Substitutions in an antibody Fv designed against a bacterial LuxR-type protein

The starting design is an antibody Fv whose heavy chain makes most of the contacts with the target, a bacterial HTH luxR-type domain-containing protein.

Target: MQRPKLADAYARLTRRERQVLAWVAEGKTNAEIGHILETSTRTIAKHLEHIFEKLGVESRTAAARVVFEMRPKRDGRSRNPRKGSTRKRRP

Starting design: VH: QVQLVQSGGGVVQPRRSLRLSCAASGFTFGYYHMHWVRQAPGKGLEWVAVIFFLADLKYYADSVKGRFTVSRDNSKNTLYLQMNSLRAEDTSVYYCARDDYYYRSGGRSTFALDTWGQGTLVTVSS VL: QPVLTQPPSASGSPGQRVTISCSGSSSIIGFGGVNWYQQLPGTAPKLLIYSNNNRPSGVPDRFSGSKSGTSASLAISGLQSEDEAVYYCAAAGFGKLVRVVFGGGTKLTVL

All structures and binding effects described here come from prediction, and none from laboratory measurement. Residues are numbered sequentially along each chain, not by an antibody scheme.

CDR-H2 lies along the target helix bearing Gln19, Ala22, Trp23 and Glu26. CDR-H1 meets the target loop around Arg71 and Pro72, CDR-H3 reaches target Glu26, Glu32, Phe68 and Arg71, and CDR-L3 rests against target Trp23, Lys28 and Ile36. Each trial modifies the best design so far, called the reference, and is compared with it.

Trial 1. Heavy Phe53Leu is expected to reduce affinity sharply. The CDR-H2 phenylalanine only grazes target Val67, yet with leucine the binder cannot be placed reliably. So light a contact does not explain the loss, though the ring may help shape the loop. The reference stands.

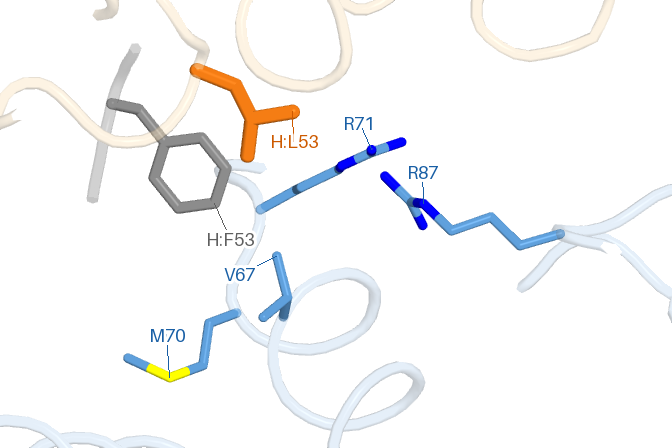
Heavy Phe53Leu with target Val67, Met70, Arg71 and Arg87; in close-ups the old side chain is gray, the new one orange and target residues blue. Each close-up shows one of several predicted models, with close polar atoms joined by dashes; the description keeps to bonds found in a majority of the models.

Trial 2. Heavy Asp99Gly and heavy Ser105Gly together leave predicted affinity about unchanged. In CDR-H3, Asp99 has no stable target contact and Ser105 merely brushes target Arg87. Neither glycine engages the target, and the pose shifts. These side chains appear to contribute little, and the pair is not kept.

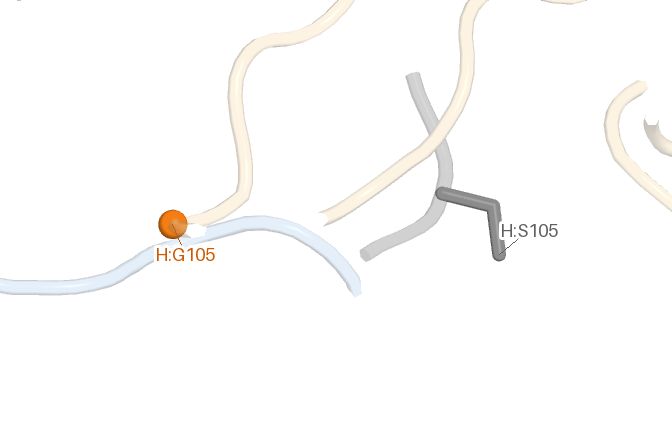
Heavy Ser105Gly, with the old binder overlaid on the new pose and no target residue close enough to draw.

Trial 3. With heavy Asp56Trp, the design comes out behind in the prediction. The CDR-H2 aspartate forms a salt bridge with target Arg15, whereas the tryptophan variant has no dependable pose. A bulky neutral ring probably cannot replace that charge pairing, and Asp56 stays.

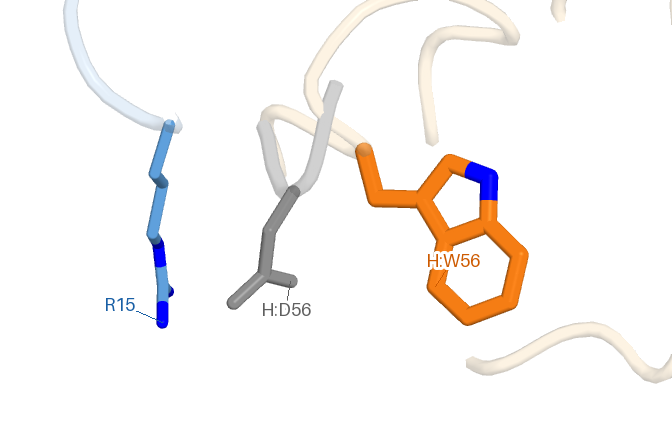
Heavy Asp56Trp with target Arg15, the variant overlaid on the earlier design's pose.

Trial 4. Heavy Phe27Arg makes no appreciable difference to expected affinity. The CDR-H1 phenylalanine has marginal contact with target Asp75, and arginine forms no lasting interaction despite its complementary charge. The pose shifts, bringing heavy Arg98 near the similarly charged target Arg74. The reference is unchanged.

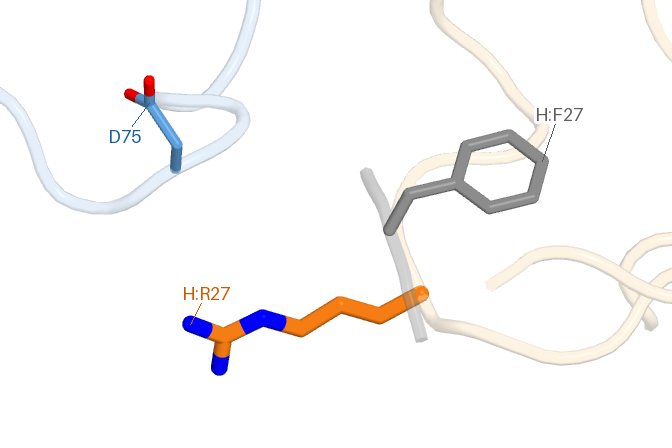
Heavy Phe27Arg with target Asp75.

Trial 5. Combining heavy Phe52Tyr with heavy Tyr101Asn puts the design far behind in the prediction. In the reference, Phe52 lies against target Trp23 and Glu26, and Tyr101 against target Phe68 and Arg71. The variant cannot be positioned with confidence. The added hydroxyl may crowd the helix, or the lost ring may matter, but the trial cannot separate these effects. Both substitutions are dropped.

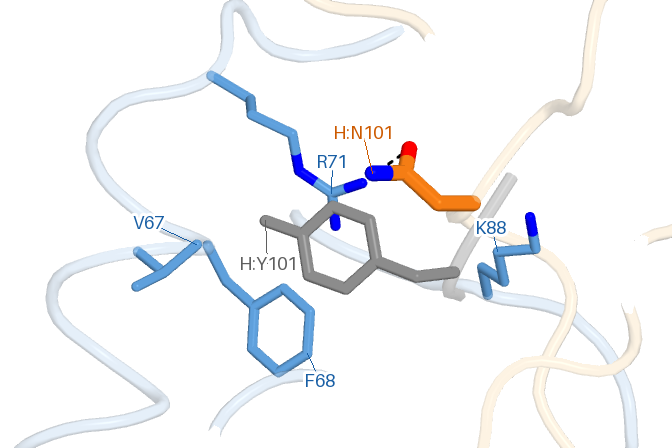
Heavy Tyr101Asn with target Val67, Phe68, Arg71 and Lys88.

Trial 6. A large reduction in affinity is expected from heavy Asp99Tyr. The aspartate has no persistent target contact to lose, yet tyrosine leaves the pose uncertain. Since glycine is tolerated here in trial 2, the likelier problem is too little room for a rigid ring. The substitution is discarded.

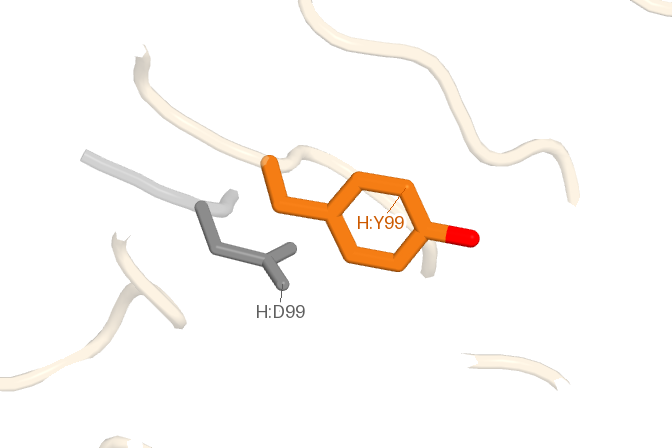
Heavy Asp99Tyr, with no target residue close enough to draw.

Trial 7. Heavy Ser109Tyr comes out far behind in the prediction. This CDR-H3 serine sits against target Glu26 and hydrogen-bonds to it through both backbone and side chain. No reliable complex emerges with tyrosine, which is plausibly too large for such a close approach. Ser109 remains.

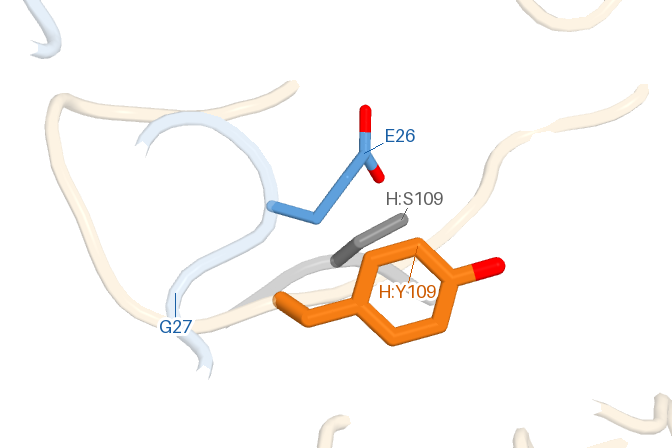
Heavy Ser109Tyr with target Glu26 and Gly27.

Trial 8. Heavy Asp99Gln is expected to enhance affinity. Where aspartate makes no steady contact, glutamine hydrogen-bonds to target Glu26. Longer than aspartate, neutral and slimmer than tyrosine, it probably reaches the carboxylate without repulsion or crowding, which glycine has no side chain to do. Elsewhere, the heavy Ala55 backbone gains a hydrogen bond to target Tyr10, and light Phe94 meets target Ile36. This design becomes the reference.

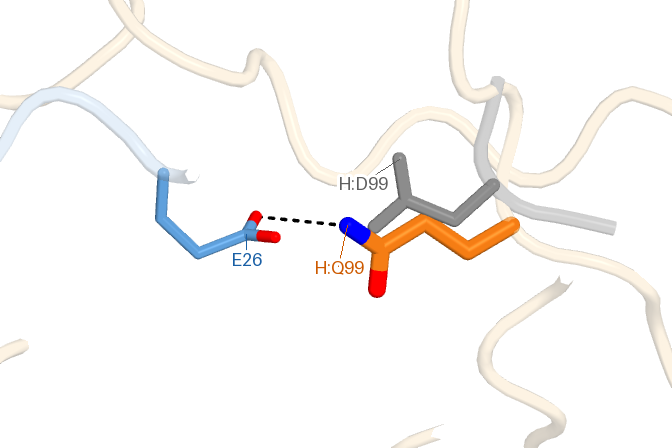
Heavy Asp99Gln with target Glu26.

Trial 9. Predicted affinity holds about level with light Ser57Val. The CDR-L2 serine has no regular target contact, and valine only skims target Arg77. As the pose shifts, heavy Tyr32 gains a hydrogen bond to target Asp75, while light Phe94 loses target Ile36. The position appears peripheral, and the substitution is not retained.

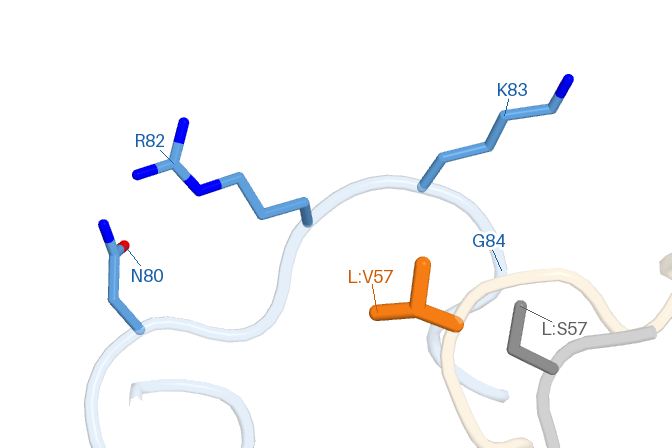
Light Ser57Val with target Asn80, Arg82, Lys83 and Gly84.

Trial 10. With heavy Phe111Trp, the design comes out ahead in the prediction. The CDR-H3 phenylalanine rests against target Trp23. Tryptophan preserves that contact and adds a hydrogen bond to target Glu26, presumably through its indole NH, a donor that phenylalanine lacks. This seems to outweigh the loss of the hydrogen bond from heavy Arg108 to the target Gly27 backbone. Trp111 joins Gln99 in the reference.

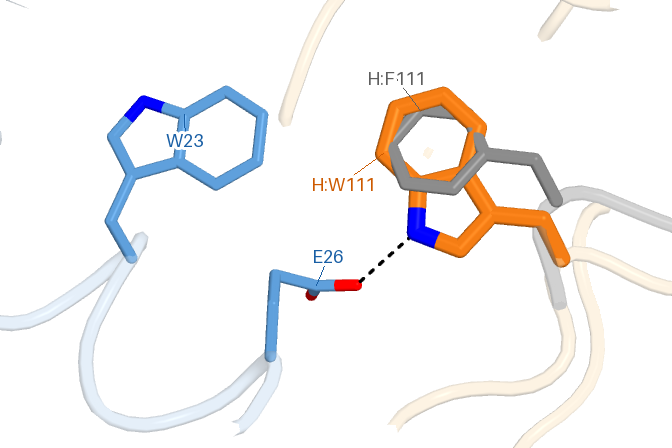
Heavy Phe111Trp with target Trp23 and Glu26.

Trial 11. Heavy Phe52Val is expected to reduce affinity greatly. Phenylalanine covers target Ala22 and Trp23 in the current reference, but valine reaches only Trp23. In the shifted pose, heavy Leu54 also loses target Ala22, and heavy Ala55 loses target Tyr10 and Arg18. New contacts of heavy His33 with target Glu26 and heavy Leu57 with target Leu37 do not compensate. The phenyl ring probably seats CDR-H2 on the helix, and it is retained.

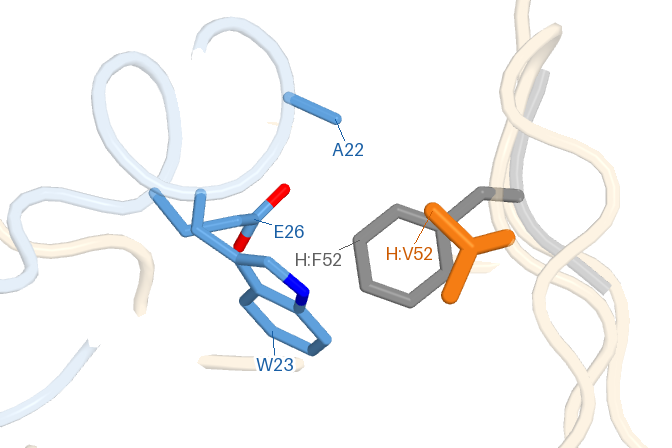
Heavy Phe52Val with target Ala22, Trp23 and Glu26.

Trial 12. Heavy Tyr101Asp and heavy Tyr102Arg are jointly expected to enhance affinity. In the reference, these CDR-H3 tyrosines lie against target Arg71 and Arg77, respectively. Asp101 instead touches target Phe68 and sits near target Glu26, while Arg102 sits near target Arg71. Each thus approaches a like charge, which does not explain the gain.

The benefit may come from the accompanying shift in pose. Heavy Asp100 regains its starting salt bridge with target Arg71, heavy Tyr59 meets target Ile36, and light Lys96 meets target His35, although light Phe94 loses target Trp23 and Lys28. Neither substitution can be credited alone, and both enter the reference.

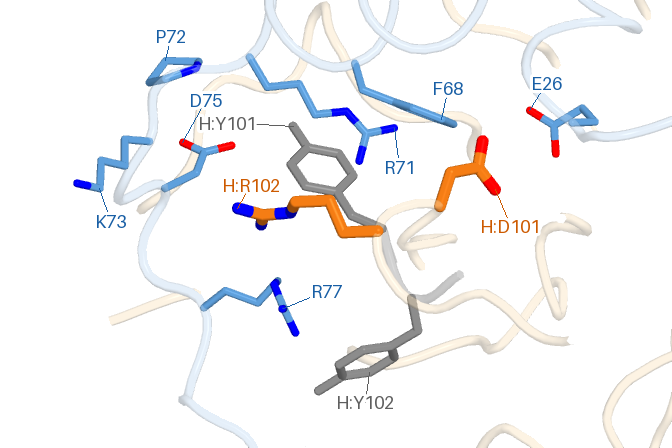
Heavy Tyr101Asp and Tyr102Arg with target Glu26, Phe68, Arg71, Pro72, Lys73, Asp75 and Arg77, the old binder overlaid on the new pose.

Trial 13. Light Ala92Gly comes out behind in the prediction. Neither residue at this CDR-L3 position makes steady target contact, but the pose moves. The light Gly95 backbone gains a hydrogen bond to target Lys28, while target Arg71 loses its salt bridge with heavy Asp100 and its proximity to heavy Arg102. Glycine may loosen the loop and so disturb the interface indirectly. Ala92 is kept.

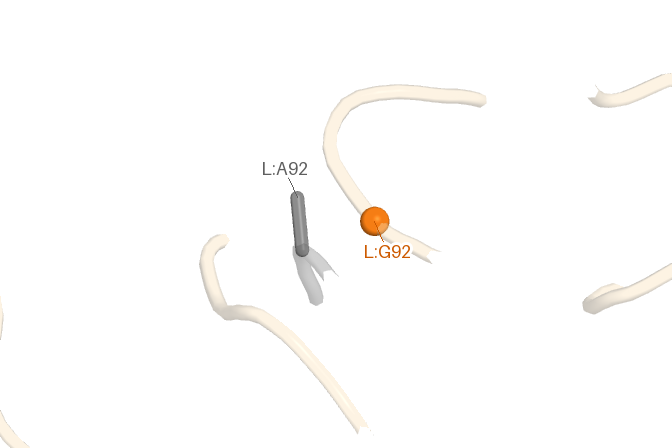
Light Ala92Gly, with no target residue close enough to draw.

Trial 14. Heavy Thr28Ser has little effect on expected affinity. The CDR-H1 threonine touches target Pro72 and hydrogen-bonds to target Asp75 through backbone and side chain. Serine keeps only the side-chain bond, suggesting that a hydroxyl suffices here. The reference keeps threonine.

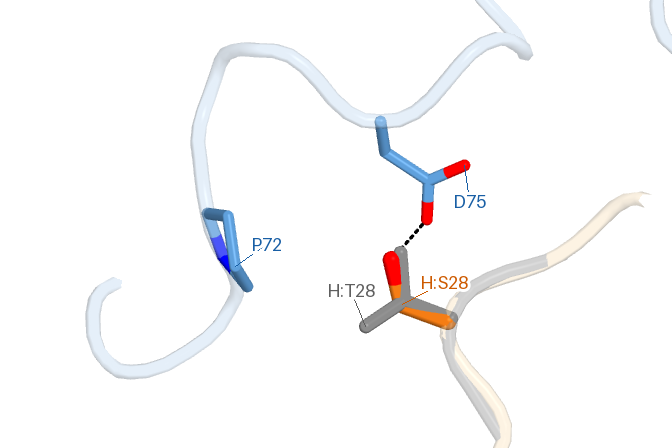
Heavy Thr28Ser with target Pro72 and Asp75, the old binder overlaid on the new pose.

Trial 15. Light Gly32Ser finishes about even with the reference in the prediction. Neither residue at this CDR-L1 position engages the target consistently. Heavy Arg102 is no longer close to target Arg71, but relief of that like-charge pairing brings no evident benefit. The substitution is not adopted.

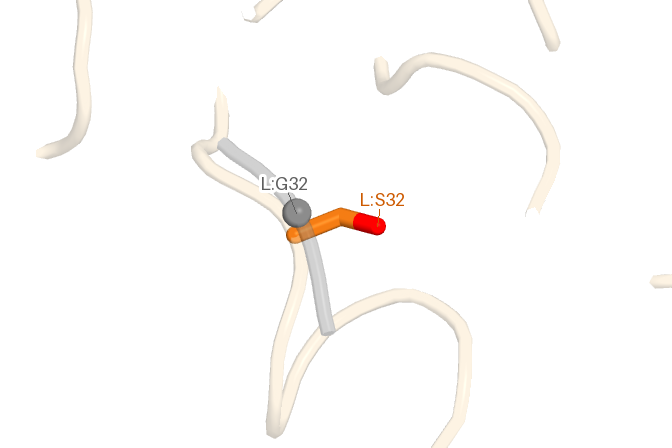
Light Gly32Ser, with no target residue close enough to draw.

The best design overall is that of trial 12, carrying heavy Asp99Gln, Tyr101Asp, Tyr102Arg and Phe111Trp with the original light chain. It comes out far ahead of the starting design in the prediction, and its interface is modelled with confidence.

Final design: VH: QVQLVQSGGGVVQPRRSLRLSCAASGFTFGYYHMHWVRQAPGKGLEWVAVIFFLADLKYYADSVKGRFTVSRDNSKNTLYLQMNSLRAEDTSVYYCARQDDRYRSGGRSTWALDTWGQGTLVTVSS VL: QPVLTQPPSASGSPGQRVTISCSGSSSIIGFGGVNWYQQLPGTAPKLLIYSNNNRPSGVPDRFSGSKSGTSASLAISGLQSEDEAVYYCAAAGFGKLVRVVFGGGTKLTVL

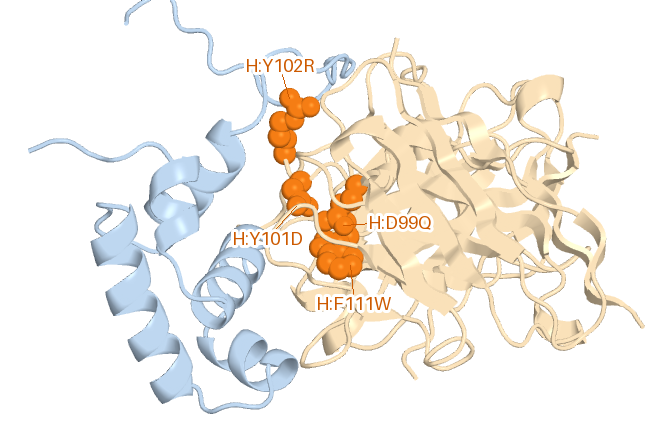
The whole final complex, with the target pale blue, the binder pale orange and side chains that differ from the start as orange spheres.

The predictions favor a binder centered on target Ala22, Trp23 and Glu26. Ala22 and Trp23 suit nonpolar and aromatic cover, supplied by heavy Phe52, Leu54, Leu57, Tyr59 and Trp111 and light Val98. Glu26 suits hydrogen-bond donors that fit closely around it: heavy His33, Gln99 and Trp111, with small Ser109 alongside.

Around this center, the favored design pairs heavy Asp56 with target Arg15, heavy Asp100 with target Arg71, and heavy Arg108 with target Glu32. It also keeps phenylalanine at heavy 53, against target Met70, and a small hydroxyl side chain at heavy 28 for target Asp75. Heavy Asp101 and Arg102 are supported only as a pair.

The predictions disfavor tyrosine at heavy 99 or 109, smaller aliphatic replacements for heavy Phe52 or Phe53, tryptophan in place of heavy Asp56, and glycine at light 92, even though some of these positions have little direct contact with the target.